Student: The target is tRNA (guanine-N(1)-)-methyltransferase from Anaplasma phagocytophilum: MIFNVLTIFPQMFPGPLGVSNLGSALKKGLWTLNVFDIRAFANNKHNTVDDTPYGGGPGMLLRADVLGRCIDEVLSLHPNTKLMFTSPRGVSFTQDIARQTMNFDNITLLCGRFEGIDERVVDFYKLQEVSIGDYVLSGGELAAMVIIDTCVRMVPGVIGNAESLKQESMEGSLEYPQYTRPASWKGMEVPEVLLTGNHGEIEKWRRNASLSITAARRPDLLKDRYGENDVE

The starting minibinder is: MLVVRIEKEDANLKQRPKVFIDQEKNRARVEVEDEDGIPINIHMKIDKDDKGIDKTVEFQGFTITAKLVD

Backbone model:
């Protein structure tokens, strides 16, 4: 499993990806992180990577010629890489998109900076634009780390418990409430059913709690779970 | 000929970077380990149009310079 990141801040990597289970997986070679410094692909007289937008407007854009040379190098090394661009205008990144992304052995994440990138880069390379939420970050590097973290956790051997992956990948509903010791905290008790050995009643309680939380917080997930529109 | 020079200004790394050069395509892969031994690959390329222009990447206390020489 190979991730290529295109960035003007190579020093941000591996960052949080280099610690704990993800970092151990890098040391073991379960996944690989390749960093391409976009600045190193500038070939103009001032080694600039950005310029002002045609038609006016605030700030700067990443130049198409510099970025294109960087993408072309990645494509030369990895012709079948999945090209993604982290952008607030992208489709929402979900566990389903992460699973679809894992159908590729090689993934390339373009990290935007400034006010964005030249639109011709998106069009020419047919970048899959992906958003990690309805907010604007100072750059695409943190969003790329979210995507990589989510994907790499699904690589065999990265996390120690495959059953945890199955439970965490439960679709169409939010997680049931969880409790651990102490059994009493601030006058609040663990639900009594969870203190029994009755696995049937525990499962029933968990399913009902999950549906209740989902109905209250994310009713949109219940419609997707049915796969049809039962209520007009 | 593609040459890669690595200069160290901050000596907090435990291993020397490994350099792999493809002379036919004028590209290099530099494998750098951080303080915890986590390997990260830095990729560099010099096009023939860039002859005489050094490419530099700063990473984890190293200055990594690629250049074409005669």
């Amino acid at each position: 499993m190979i991730f290529n990141v295109l960035t003007i801040f190579p020093q941000m990597f591996p960052g949080p990806l280099g610690v704990s289970n993800l970092g151990s997986a890098l040391k073991k070679g379960l996944w690989t992180l390749n960093v391409f410094d976009i600045r190193a692909f500038a070939n103009n007289k001032h080694n600039t990577v950005d310029d002002t937008p045609y038609g006016g407007g605030p700030g700067m854009l990443l130049r198409a010629d510099v970025l294109g040379r960087c993408i072309d190098e990645v494509l030369s090394l990895h012709p079948n890489t999945k090209l993604m661009f982290t952008s607030p205008r992208g489709v929402s990144f979900t566990q389903d998109i992460a699973r679809q992304t894992m159908n590729f052995d090689n993934i390339t994440l373009l990290c935007g900076r400034f006010e964005g990138i030249d639109e011709r880069v998106v069009d020419f390379y047919k970048l899959q634009e992906v958003s990690i939420g309805d907010y604007v970050l100072s750059g695409g590097e943190l969003a790329a780390m979210v995507i990589i973290d989510t994907c790499v956790r699904m690589v065999p051997g990265v996390i120690g418990n495959a059953e945890s992956l199955k439970q965490e990948s439960m679709e169409g509903s939010l997680e049931y409430p969880q409790y651990t010791r102490p059994a009493s905290w601030k006058g609040m008790e663990v639900p009594e059913v969870l203190l029994t050995g009755n696995h049937g009643e525990i499962e029933k309680w968990r399913r009902n709690a999950s549906l209740s939380i989902t109905a209250a917080r994310r009713p949109d997930l219940l419609k997707d779970r049915y796969g049809e529109n039962d209520v007009e | 000929m593609l040459v890669v020079r690595i200069e160290k200004e901050d000596a907090n790394l435990k291993q020397r970077p490994k350099v792999f050069i493809d002379q036919e395509k004028n590209r290099a892969r530099v494998e750098v380990e951080d303080e915890d031994g986590i390997p990260i690959n830095i990729h560099m390329k010099i096009d023939k149009d860039d002859k005489g222009i050094d490419k530099t990447v700063e990473f984890q206390g190293f200055t990594i310079t690629a250049k074409l020489v005669d």

Tutor: All structures and outcomes here are computed predictions, not measurements.

Student: Binder I40 rests against target P14 and L33, K45 meets target E73, and T56 grazes target D37. If I40V/K45V/T56V were made, would binding suffer?

Tutor: No, it is predicted to hold steady, so the start remains the parent. V40 trades target L33 for V35, and V45 adds target F41, with no net benefit.

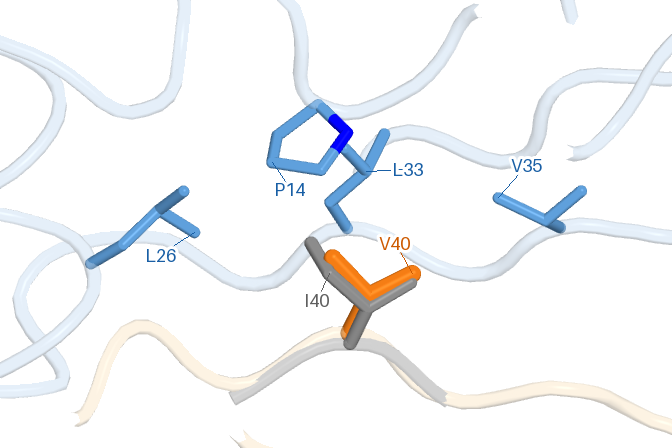
I40V beside target P14, L33 and V35, with the old side chain gray, the new one orange and target residues blue. In every panel, a dashed line is a polar contact in that particular model; the text follows the consensus of the predictions, so the two can differ.

Student: Binder G37 brushes target K27, while P39 lies against target L26 and K27. Might G37E/P39E be expected to bind more poorly?

Tutor: Yes, far poorer binding is expected, with no reliable placement on the target. The glutamates may distort binder strand 4, whose backbone pairs with a target strand.

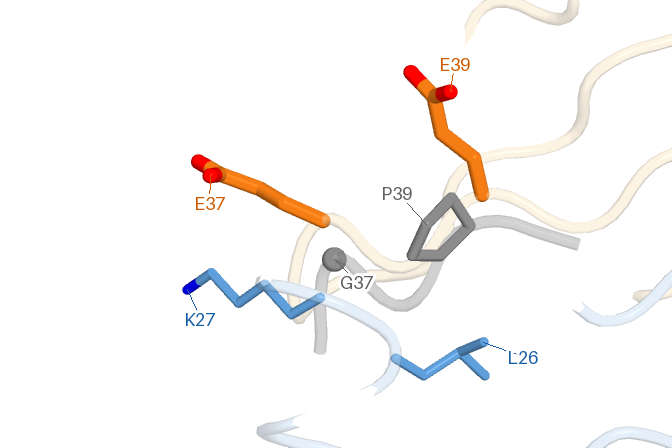
G37E/P39E near target L26 and K27.

Student: Binder R5 has no lasting target contact, K45 meets target E73, and F59 covers target P10 and Q11. What would you anticipate from R5E/K45V/F59Y?

Tutor: A large predicted decline. V45 adds target F41 and Y59 hydrogen-bonds to target F13's backbone, so the contacts don't explain it. Reversing the charge at position 5 might unsettle the binder's fold.

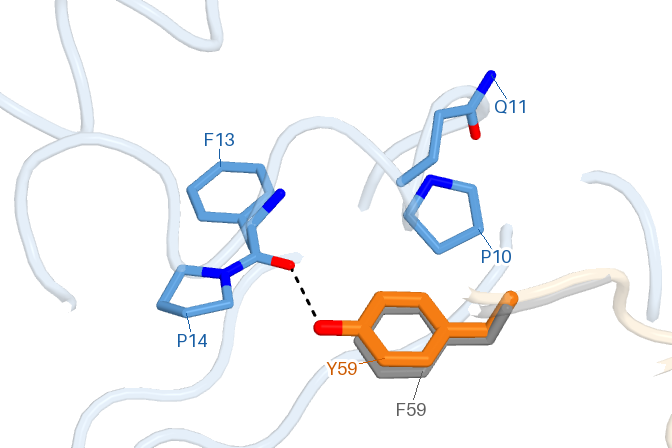
F59Y beside target P10, Q11 and F13.

Student: Binder G37 and P39 sit by target K27, and D47 skims target R69. Is G37Y/P39L/D47S worse at binding than the parent?

Tutor: Yes, it is predicted to be far worse, with no dependable complex. Glycine and proline have unusual backbone preferences that this stretch may need.

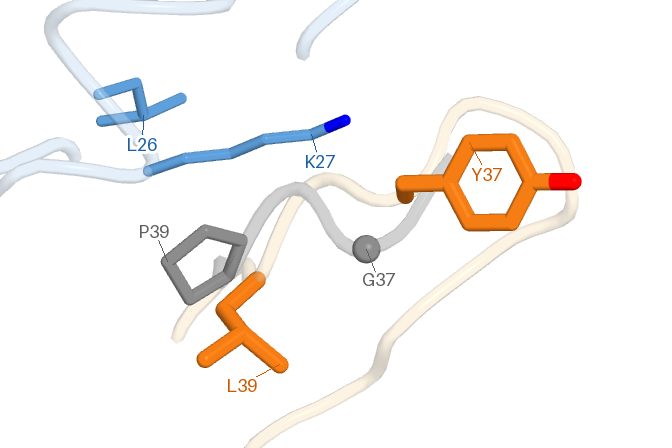
G37Y/P39L near target L26 and K27.

Student: Binder P39 touches target L26 and K27, H43 hydrogen-bonds to target N34 and V35, and K45 meets target E73. In what direction, if any, would P39L/H43N/K45R move binding?

Tutor: Sharply downward in the prediction, leaving no trustworthy pose. Every variant replacing P39 fares badly, though none isolates it.

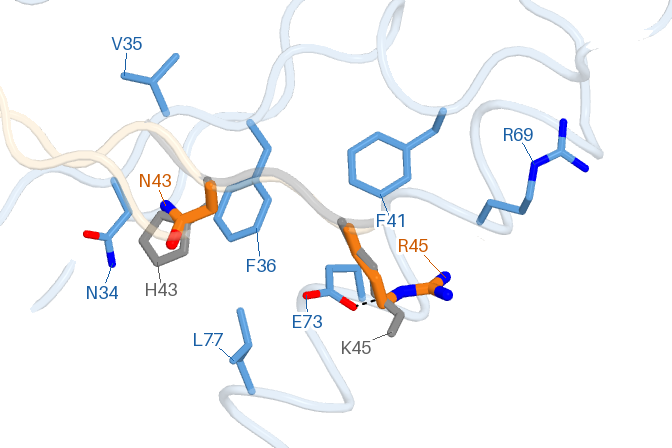
H43N/K45R among target N34, F36, F41 and E73.

Student: Binder I40 contacts target P14 and L33, K55 hydrogen-bonds to the target backbone at A40 and A42, and V57 touches target D37. If I40W/K55G/V57N were made, would binding suffer?

Tutor: Yes, predicted binding would suffer greatly, and no convincing complex forms. Tryptophan may be too bulky there, while glycine and asparagine could weaken binder strand 5.

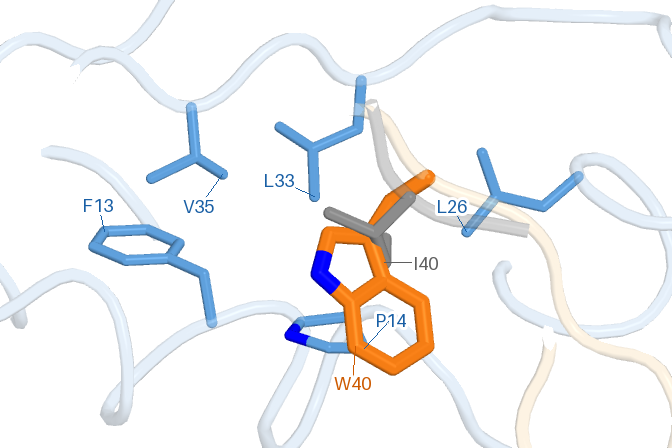
I40W among target P14, L26, L33 and V35.

Student: Binder I38 nestles against target G18, G23, L26 and K27; D50 and T56 graze target N43 and D37, respectively. Might I38Q/D50S/T56G bind more poorly?

Tutor: Yes, much poorer binding is expected, and the binder's placement becomes uncertain. Polar glutamine probably suits that largely nonpolar patch badly, and glycine may loosen strand 5.

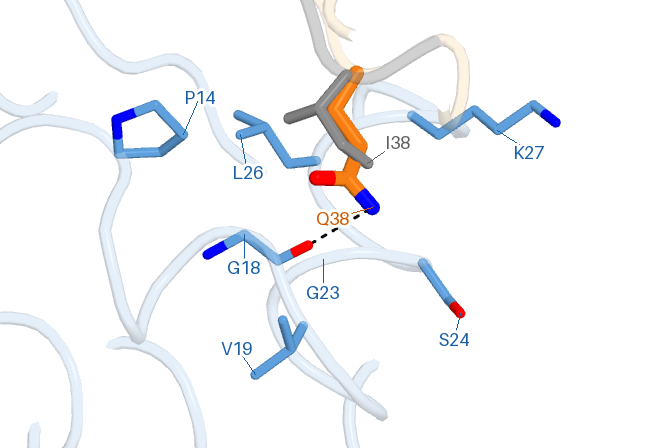
I38Q beside target G18, G23, L26 and K27.

Student: Binder I40 lies on target P14 and L33, and F59 on target P10 and Q11. What would you anticipate from I40V/F59Y?

Tutor: A predicted improvement, making this the parent. V40 adds target V35, and Y59 touches target F13 and hydrogen-bonds to its backbone. Tyrosine plausibly helps by keeping the ring while adding a hydroxyl. Both edits appear in earlier variants that bring no gain, so the accompanying edits seem to matter.

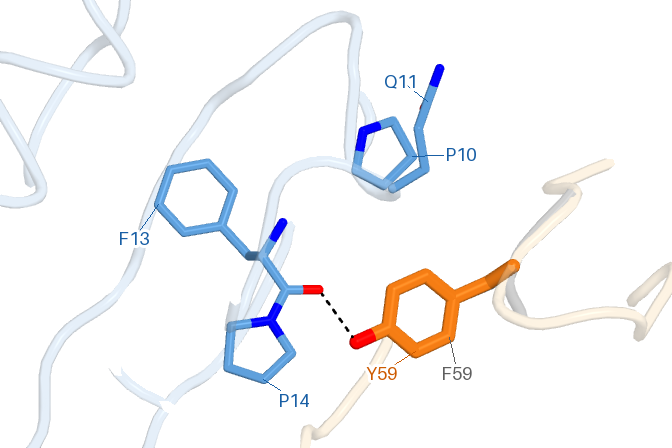
F59Y with target P10, Q11, F13 and P14.

Student: Binder R27 forms a salt bridge with target E73, hydrogen-bonds to S76 and touches L77; binder D36 bonds through its backbone to target K27. Is R27L/D36A worse than the parent?

Tutor: Yes, its modelled binding is far worse. A36 keeps the backbone bond, but L27 retains only target L77. Losing arginine's polar contacts is the likelier cause, even though binder K45 now pairs with target E73.

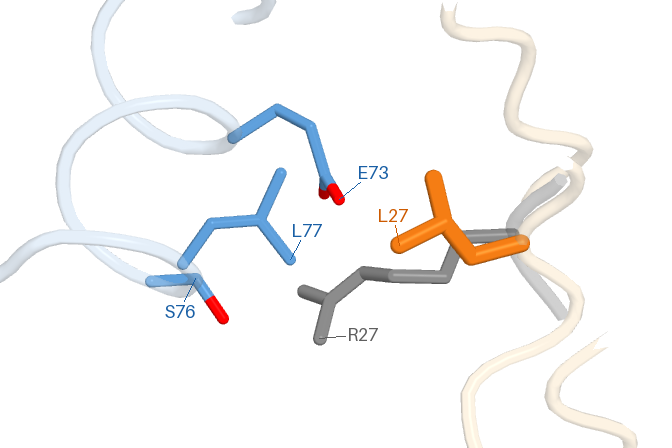
R27L beside target E73, S76 and L77.

Student: Binder A28 lacks steady target contact, I38 meets target G23, L26 and K27, and D50 now has a salt bridge to target R69. Which way, if any, would A28V/I38L/D50E move binding?

Tutor: Downward, as modelled. E50 keeps the bridge, while L38 gains target P14 and G18 but loses K27. Leucine may suit the strand less well than isoleucine, although the edits aren't separated.

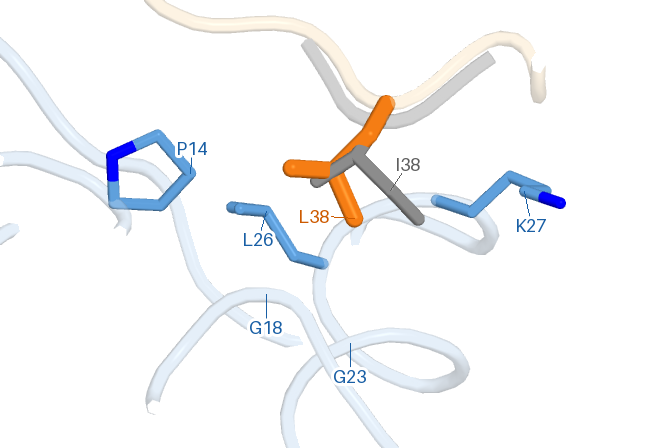
I38L among target P14, G18, G23, L26 and K27.

Student: Binder R27 pairs with target E73, H43 engages target N34, V35 and F36, and V57 touches target D37. If R27H/H43I/V57H were made, would binding suffer?

Tutor: Yes, a large loss is predicted. H27 and H57 hydrogen-bond to target E73 and D37, respectively. That apparently cannot replace arginine's salt bridge and the lost hydrogen bonds to target S76 and N34.

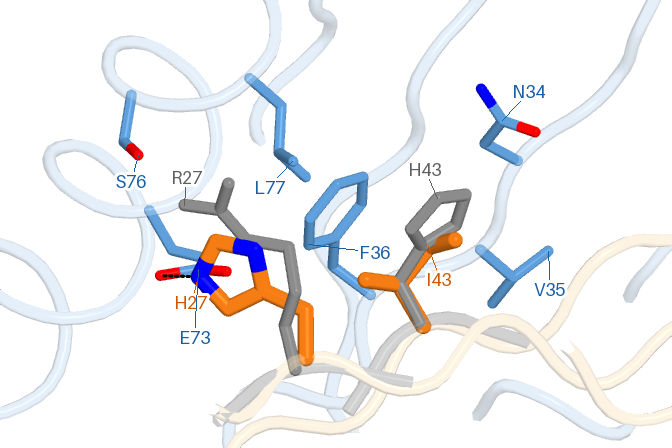
R27H/H43I near target N34, F36, E73 and S76.

Student: Binder D47 now has a salt bridge to target R69, D49 skims target N43 and R69, and E58 brushes target P10. Might D47Y/D49E/E58N bind more poorly?

Tutor: No, it is expected to bind better and becomes the parent. Y47 lies against target F41 and R69 and hydrogen-bonds to the latter's backbone, while E49 takes up a salt bridge to that arginine. N58 stays peripheral. The loop probably benefits from adding aromatic packing while keeping charge pairing.

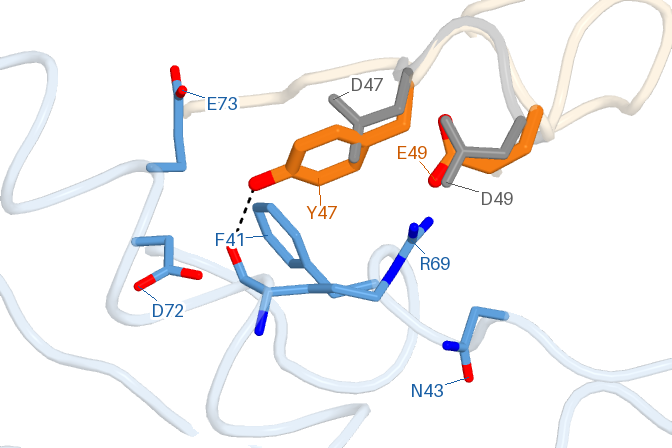
D47Y/D49E beside target F41, N43 and R69.

Student: Binder R16, I46 and F62 make no lasting target contacts. What would you anticipate from R16P/I46V/F62L?

Tutor: A slight predicted improvement, so this becomes the parent. The replacements make no steady contacts either, leaving the gain unexplained; proline might stiffen its loop.

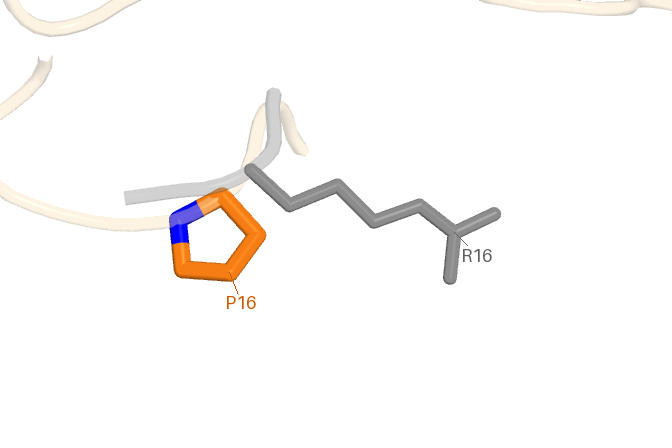
R16P, with no target residue close enough to draw.

Student: Binder I42 touches target V35, Y47 covers target F41 and R69, and N58 grazes target P10. Is I42L/Y47G/N58D worse than the parent?

Tutor: Yes, weaker binding is predicted. L42 and D58 keep the old contacts, but G47 loses hold of the target, and binder D50 loses its bridge to target R69. Removing the ring is the likeliest cause.

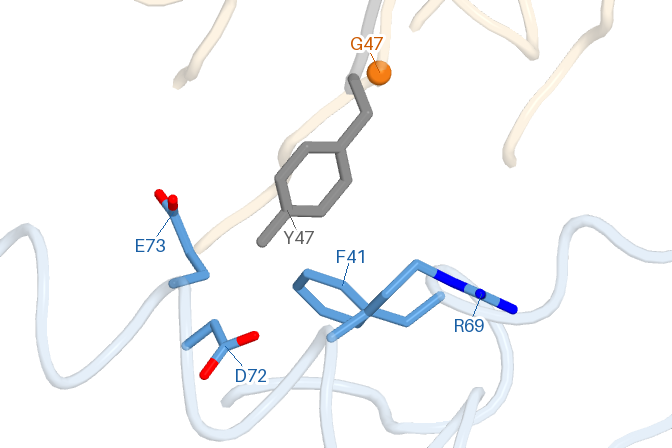
Y47G near target F41 and R69.

Student: Which design ranks highest overall?

Tutor: The one carrying R16P/I40V/I46V/D47Y/D49E/E58N/F59Y/F62L, with a confidently modelled interface and far better predicted binding than the start: MLVVRIEKEDANLKQPPKVFIDQEKNRARVEVEDEDGIPVNIHMKVYKEDKGIDKTVNYQGLTITAKLVD

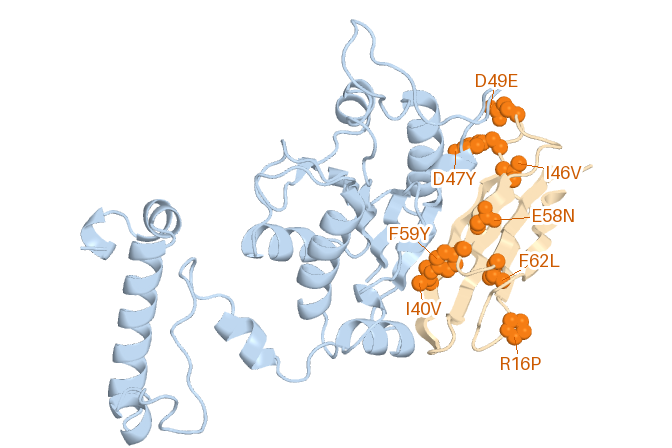
The final complex, with the target pale blue, the binder pale orange and side chains differing from the start as orange spheres.

Student: What does this target want from a binder?

Tutor: The predictions favor a strand pairing with target L33 and V35 through the backbones of binder N41 and H43, both of which also hydrogen-bond to target N34. Alongside, they favor binder G37, P39 and modest nonpolar side chains at 38, 40 and 42.

Around that strand, they favor R27 facing target E73 and S76, Y59 reaching target F13's backbone, and Y47 against target F41 and R69, with an acidic neighbor for that arginine. They disfavor variants that replace P39, make position 38 polar, put a bulky ring at 40, or remove R27, H43 or Y47, though each of these lessons rests on combined edits.